A nanobody against a BrnT family toxin

The surface covered by the binder lay on a bacterial toxin of the BrnT family. It ran from the end of a helix, through a loop and along a β-strand, and took in parts of other strands and the C-terminal tail. Exposed strands offer backbone groups for hydrogen bonding as well as side chains to pack against.

Target sequence: METVFRWDQAKARSNLRRHGVTFEEAASVFRDTLSVTIGDPLHSAEEDRFVTIGRSSRNRTLVVVHLDIRDAIRIISARLAARRERREYEEGTP

Starting nanobody: DVQLVESGGGLVQPGGSLRLSCAASESSGIFYSMAWYRQGPGEQRELVAVITAVGMAEYADSVKGRFTISRDNAKNMVYLLMSNLRPEDTAVYYCNRPKREPWGQGTQVTVSS

A model of the two together, with the target as the first chain:
């Protein structure tokens, strides 16, 4: 079953320039079964915003900000996890 | 840690269907991959299906096309819809985070003619 990923191309170019992460690589994080997603699906003010921390296809730990829209994942930004975030991911996984 | 309670098992004829449920105690906004495992009589526990927090699923070859794992993060629920059941699907079914212990009581599924 294929998950659909969407993003704004201008945002993707800016993100690559700023953070060194393509949104294609960011999408690969969502296949990591050890990834952790943080968010509040009952948030009442705006669309539900989530943060997923996981391992990419390039074996890097990323922090991906995204929206969950019906049957798609819209990627907003992606960056390398900071040392503390990477440690927490590594320690919290089996 | 989150408390997990399996339910929905029962006795069913070959070819039948069941929907298992995994209810989690509230976990403040953190979502993990969740998996269903099963253990038949005299067998080792095996992975049946896994679903990521965003709903991407993978299945054991033995159940592909017959079982569907799903989740509802707003309700902290994970489900296993089992269709076209066979006697070899008879087992206690457990839900958990992948590779986590300890195991709960599970829910018994018995497929017999």
């Amino acid at each position: 079953m294929e998950t659909v990923f969407r993003w704004d191309q201008a945002k993707a170019r800016s993100n690559l320039r700023r953070h060194g992460v393509t949104f294609e690589e960011a999408a690969s994080v969502f296949r990591d079964t050890l990834s952790v997603t943080i968010g509040d699906p009952l948030h009442s003010a705006e669309e539900d915003r989530f943060v997923t921390i996981g391992r990419s296809s390039r074996n890097r730990t990323l922090v991906v900000v995204h929206l969950d829209i019906r049957d798609a994942i819209r990627i907003i930004s992606a960056r390398l996890a900071a040392r503390r975030e990477r440690r927490e991911y590594e320690e919290g996984t089996p | 840690d989150v408390q997990l309670v399996e339910s929905g098992g029962g006795l069913v004829q070959p070819g039948g269907s069941l929907r298992l449920s995994c209810a989690a105690s509230e976990s403040s906004g953190i979502f993990y991959s969740m998996a269903w495992y099963r253990q038949g009589p005299g067998e080792q526990r095996e992975l049946v299906a896994v679903i990521t927090a965003v709903g991407m699923a993978e299945y054991a070859d033995s159940v592909k096309g017959r079982f569907t794992i799903s989740r509802d993060n707003a309700k902290n629920m994970v489900y296993l819809l089992m269709s076209n059941l066979r006697p070899e699907d008879t087992a206690v079914y457990y839900c958990n985070r992948p590779k986590r212990e300890p195991w709960g009581q599970g829910t018994q599924v018995t497929v017999s003619s």

None of these binders was made or assayed, and all structures and binding effects were computed. Residues are numbered sequentially along each chain, with no antibody numbering scheme. Each round made one mutation in the running best, initially the starting nanobody, whose position on the target was uncertain.

In the first round, E58S in CDR2 left the nanobody an equally good binder in the prediction. Trading a negative charge for a small hydroxyl did not settle how it docked, so there were no reliable contacts to compare. E58 stayed.

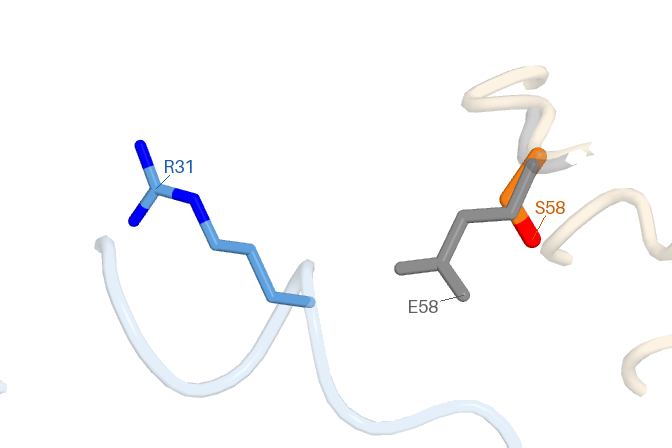
E58S near target R31, with the old side chain gray, the new one orange and target residues blue, as in all the close-ups. Dashes in these pictures mark polar contacts in a single prediction; only those that persist from model to model count as bonds in the text.

With V54H, also in CDR2, the binder was predicted to bind the target more avidly. A defined complex now emerged, in which H54 rested against target F30 in the helix and T37 and I73 in the strands. Histidine's flat ring, with its polar nitrogens, probably suited this partly hydrophobic patch better than valine did. V54H was carried forward.

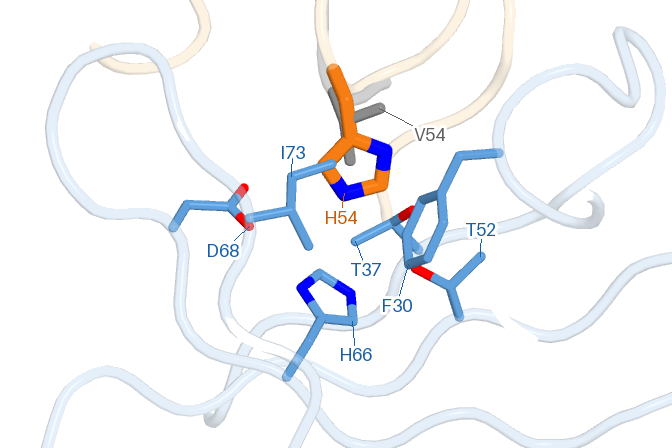
V54H among target F30, T37, D68 and I73.

The S33W variant, changed in CDR1, was predicted to bind far less tightly than the running best. Serine had lain against target T33 and hydrogen-bonded to its backbone. With tryptophan the docking became uncertain, perhaps because so large a ring could not fit beside the target loop.

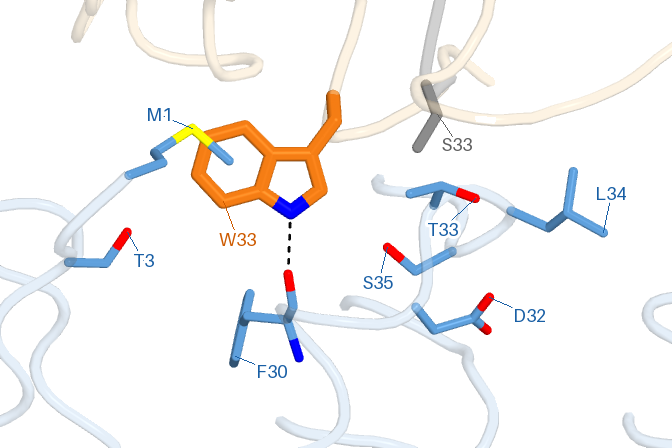
S33W beside target D32, T33, L34 and S35.

H54Y, scored against the target, gave a large loss in predicted affinity. Histidine's packing against target F30, T37 and I73 gave way to an ill-defined complex. An aromatic ring alone was evidently insufficient, and tyrosine may have been too long for the site.

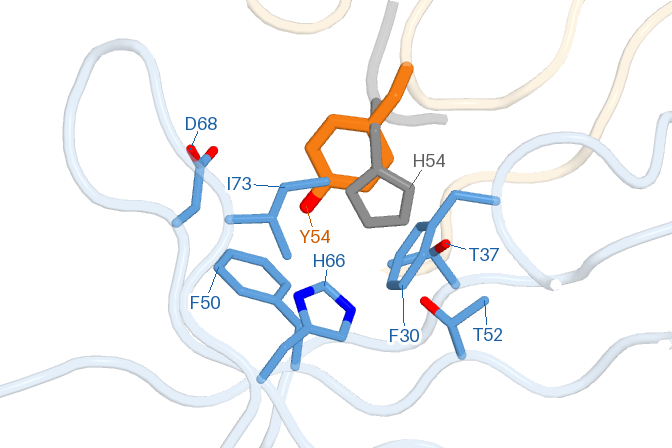
H54Y with target F30, T37, H66 and I73.

P98E in CDR3 was evaluated next, and the computed call was unfavorable. Proline had only grazed target T33 and L34, yet the glutamate variant had no dependable placement. Proline may have held the loop in shape, or a charge may have been unwelcome near the target's leucine.

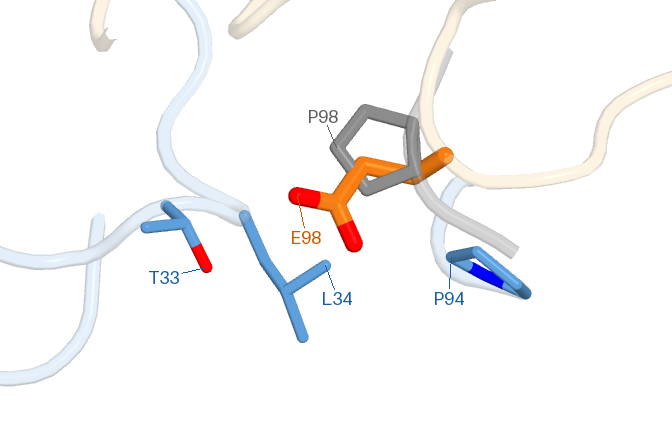
P98E near target T33, L34 and P94.

The binder with H54L fell far below the running best in predicted binding. Leucine might seem a natural partner for target F30 and I73, which histidine touched along with T37, but the model could no longer place the nanobody reliably. The patch apparently needed more than hydrophobic bulk.

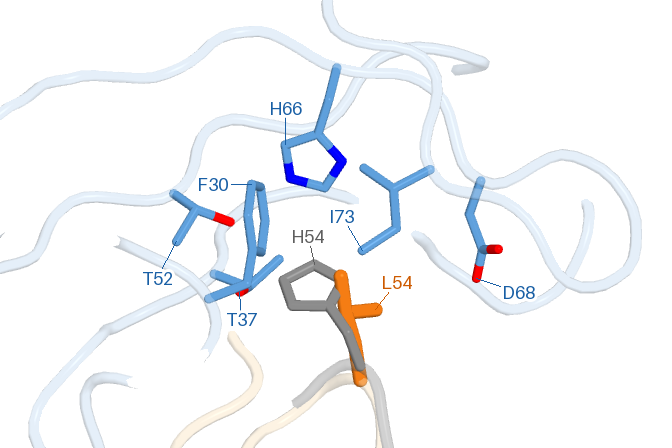
H54L facing target F30, T37 and I73.

S33I left the nanobody a much weaker binder in the model. Isoleucine had no hydroxyl to reproduce serine's hydrogen bond to the backbone of target T33, and no clear binding arrangement remained. Its branched side chain may have crowded the loop, as tryptophan's ring may have done.

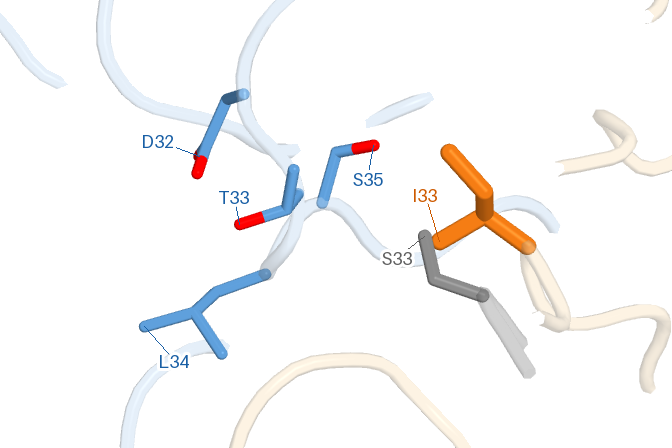
S33I beside the target loop from D32 to S35.

With G29T in CDR1, the binder was expected to bind less avidly. Glycine had formed a backbone-to-backbone hydrogen bond with target G39, whereas the threonine variant docked ambiguously. Branching right next to the backbone could have disturbed that pairing.

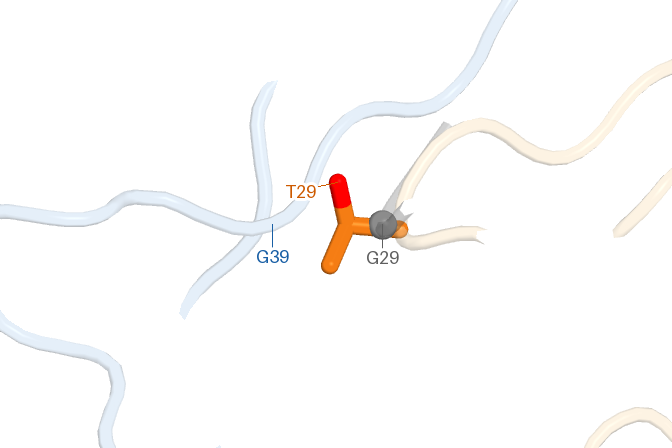
G29T opposite target G39.

The G55D variant, altered in CDR2, bound about as tightly as the running best in the calculation. Neither glycine nor aspartate kept a lasting contact with the target, which probably explained why the added charge mattered little. G55 was retained.

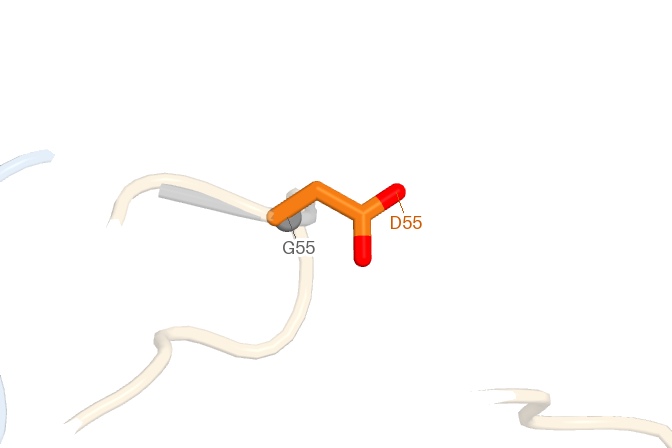
G55D, with no target residue close enough to be drawn.

Scoring H54A against the target showed a loss in predicted affinity. Alanine removed the ring that had met target F30, T37 and I73, and the binder's placement became doubtful. A methyl group was presumably too small to fill the site.

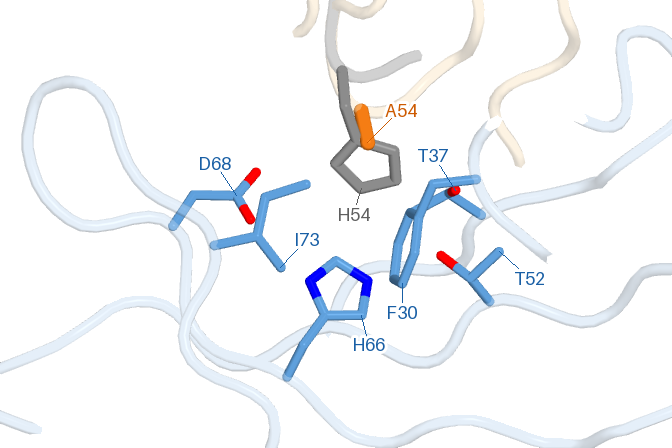
H54A with target F30, T37, D68 and I73.

For T52N in CDR2, the predicted effect on binding was favorable. Threonine had simply packed against target T33. Asparagine kept that contact and added hydrogen bonds to the backbone of target F30 and D32, its longer amide apparently reaching groups that threonine could not. Nearby, binder S33 shifted its packing from target T33 to L34 and gained a hydrogen bond to the backbone of S35, while binder M56 moved from target F30 to T33. T52N joined the running best.

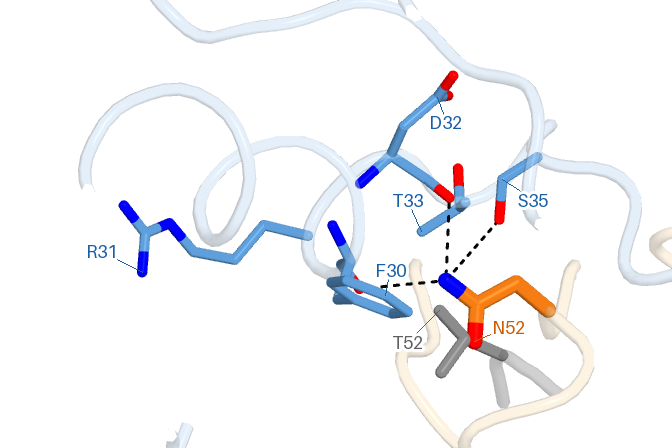
T52N beside target F30, D32, T33 and S35.

The binder with A53N, one position along, underperformed the running best in the prediction. Alanine had just brushed target T37, and asparagine packed against it more fully. The contacts did not explain the loss, and showed that closer contact need not be an improvement.

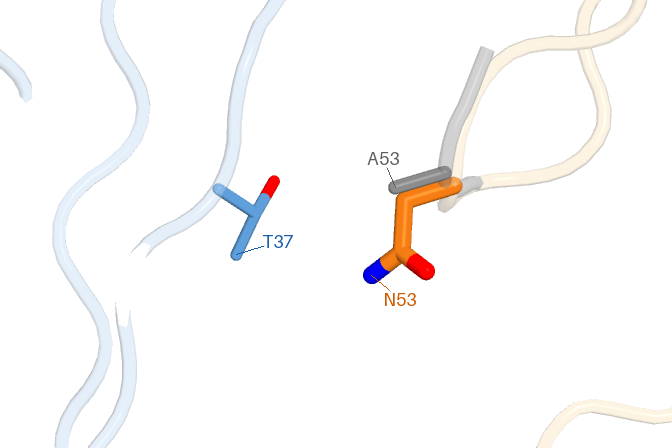
A53N next to target T37.

S33R made for a much weaker predicted binder. Serine had by now been hydrogen-bonding to the backbone of target T33 and S35 and leaning on L34. Arginine can donate hydrogen bonds too, but it left the complex unresolved. Large aromatic, branched and charged side chains had all failed here, suggesting limited room.

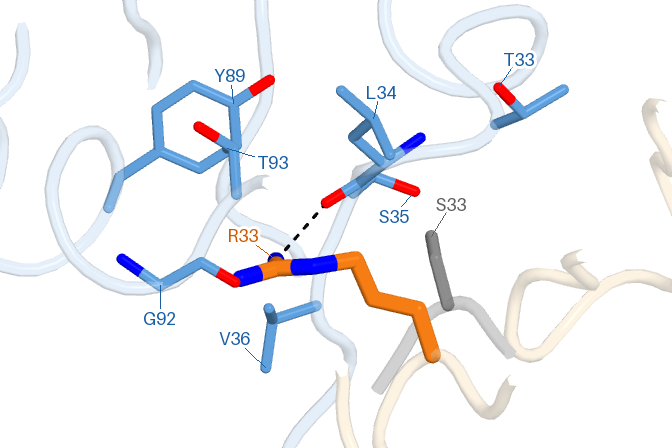
S33R with target T33, L34, S35 and V36.

With G29R, the binder was modelled as binding more avidly. Arginine preserved glycine's backbone hydrogen bond to target G39 and added packing against P41. Unlike threonine, it is unbranched near the backbone, which may have let it reach the proline without upsetting the pairing. G29R was kept.

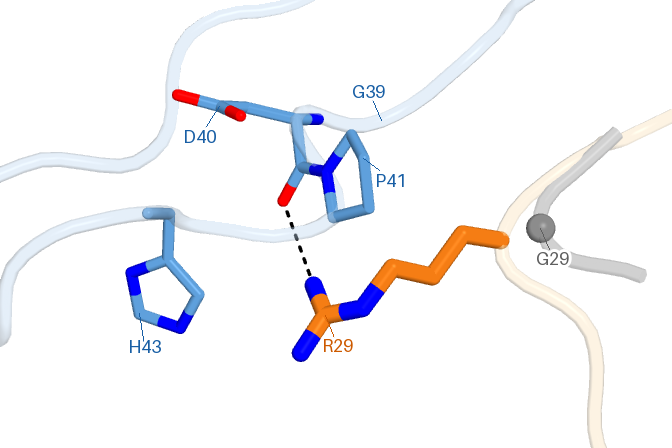
G29R alongside target G39, D40, P41 and H43.

The R29L variant was predicted to bind far less tightly than this new running best. Leucine held neither the hydrogen bond to target G39 nor the contact with P41. Binder I30 also lost its packing on target I38, and binder R97 its hydrogen bond to the backbone of target G92. Binder F31 gained contact with target F50, but the wider rearrangement apparently cost more than that returned.

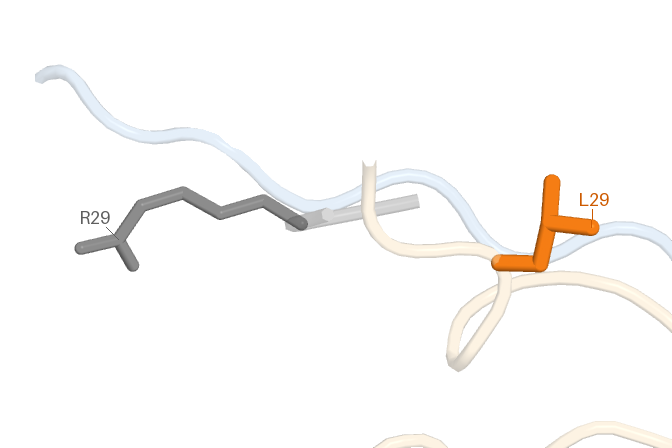
R29L, with the old binder laid onto the new pose and no target residue close enough to be drawn.

H54L, scored again in the current background, gave a large loss in computed affinity. This time the complex stayed defined enough to compare. Histidine packed against target F30, T37 and I73 and now also hydrogen-bonded to D68. Leucine retained F30 and I73 but lost T37 and the bond to D68, suggesting that histidine's value lay in combining shape with polarity.

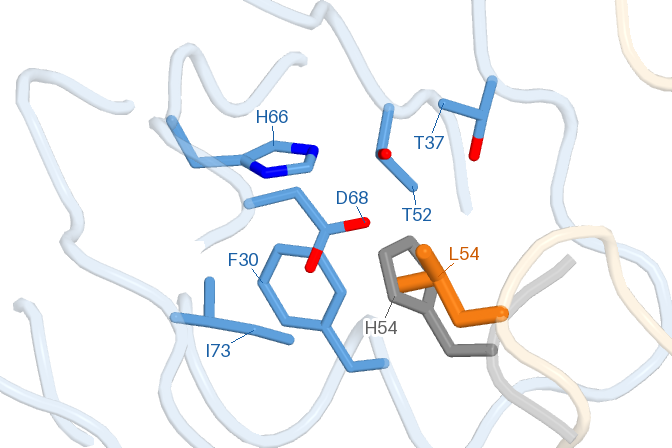
H54L among target F30, T37, D68 and I73.

For F31Y in CDR1, the computed call was neutral. Both residues packed against target T37 and paired with it through a backbone hydrogen bond, so the extra hydroxyl seemed to add nothing. Binder R97 lost its hydrogen bond to the backbone of target G92, without an evident net penalty. F31 stayed.

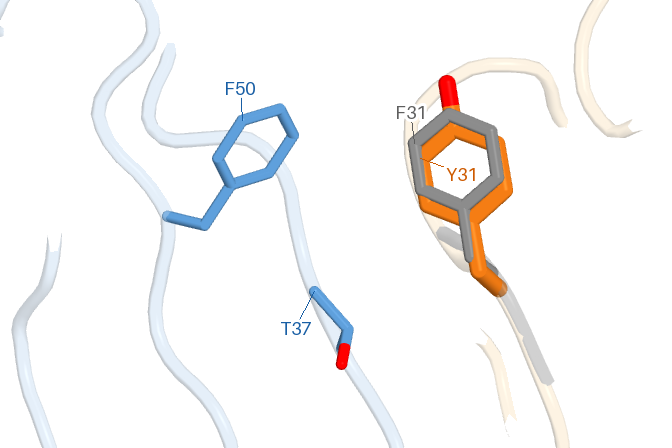
F31Y near target T37 and F50.

The binder with A57S in CDR2 roughly matched the running best in predicted binding. Alanine and serine both made only glancing contact with target T33, and the hydroxyl found no bonding partner on the target. A57 was retained.

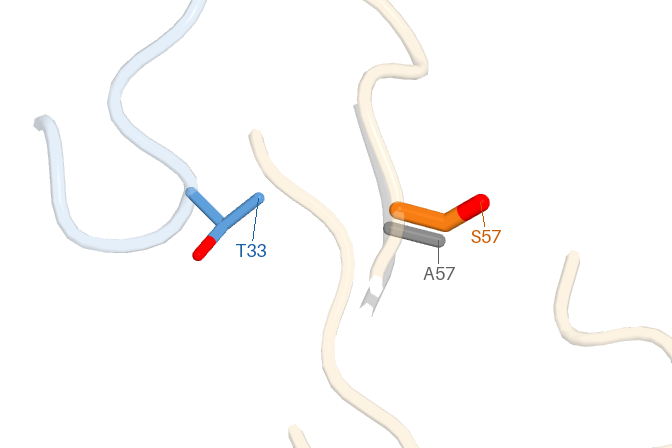
A57S near target T33.

S33P left the nanobody a much stronger binder in the prediction. Proline gave up serine's hydrogen bonds to the backbone of target T33 and S35, kept the packing against L34 and added V36. Those hydrogen bonds were therefore dispensable. Proline's compact ring plausibly fitted the hydrophobic pair where tryptophan, isoleucine and arginine could not, and may also have stiffened CDR1. S33P was carried forward.

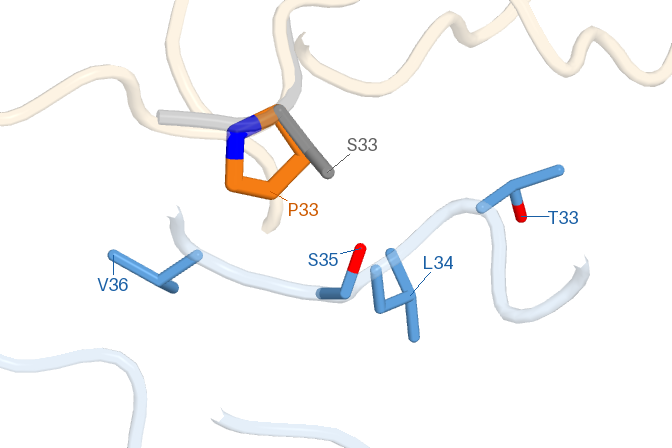
S33P beside target T33, L34, S35 and V36.

The best design overall combined V54H, T52N, G29R and S33P. It was predicted to bind far better than the starting nanobody, through a confidently modelled interface.

Final nanobody: DVQLVESGGGLVQPGGSLRLSCAASESSRIFYPMAWYRQGPGEQRELVAVINAHGMAEYADSVKGRFTISRDNAKNMVYLLMSNLRPEDTAVYYCNRPKREPWGQGTQVTVSS

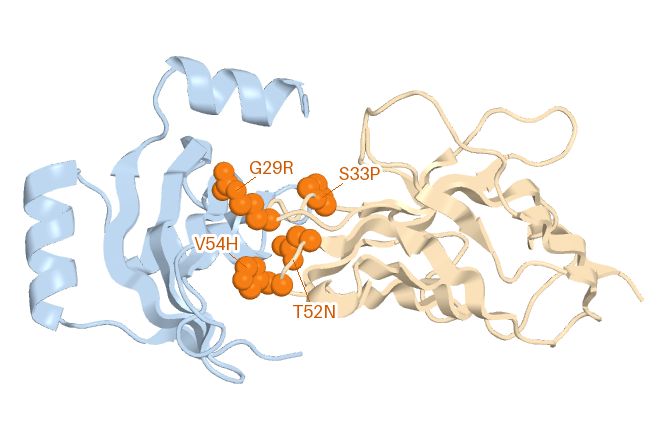
The whole final complex, with the target pale blue, the binder pale orange and the side chains that differ from the start as orange spheres.

The predictions favored a binder that laid CDR1 along the target strand. Binder R29 and F31 paired with the backbone of target G39 and T37, with the long arginine reaching P41, and either phenylalanine or tyrosine served at position 31. Binder I30 packed against target I38, and Y32 against V36 and P94. Position 33 did best with a compact proline against target L34 and V36.

In CDR2, the predictions favored polar side chains of the right reach. Binder N52 hydrogen-bonded to the backbone of target F30 and D32, and to S35. Binder H54 covered target F30, T37 and I73 while bonding to D68. Binder M56 and E58 also met target T33, though E58 was varied only before the docking was defined. In CDR3, P98 rested on target L34, while R97 and K99, neither of them mutated, bonded to the backbone of the target's tail at G92 and E90.

The predictions disfavored bulky or branched side chains at binder position 33, threonine or leucine at 29, asparagine at 53, glutamate at 98, and every alternative to histidine tried at 54. Small changes at 55 and 57 made little difference. Overall, they favored preserved backbone pairing and closely fitted side chains over added bulk or hydrophobicity alone.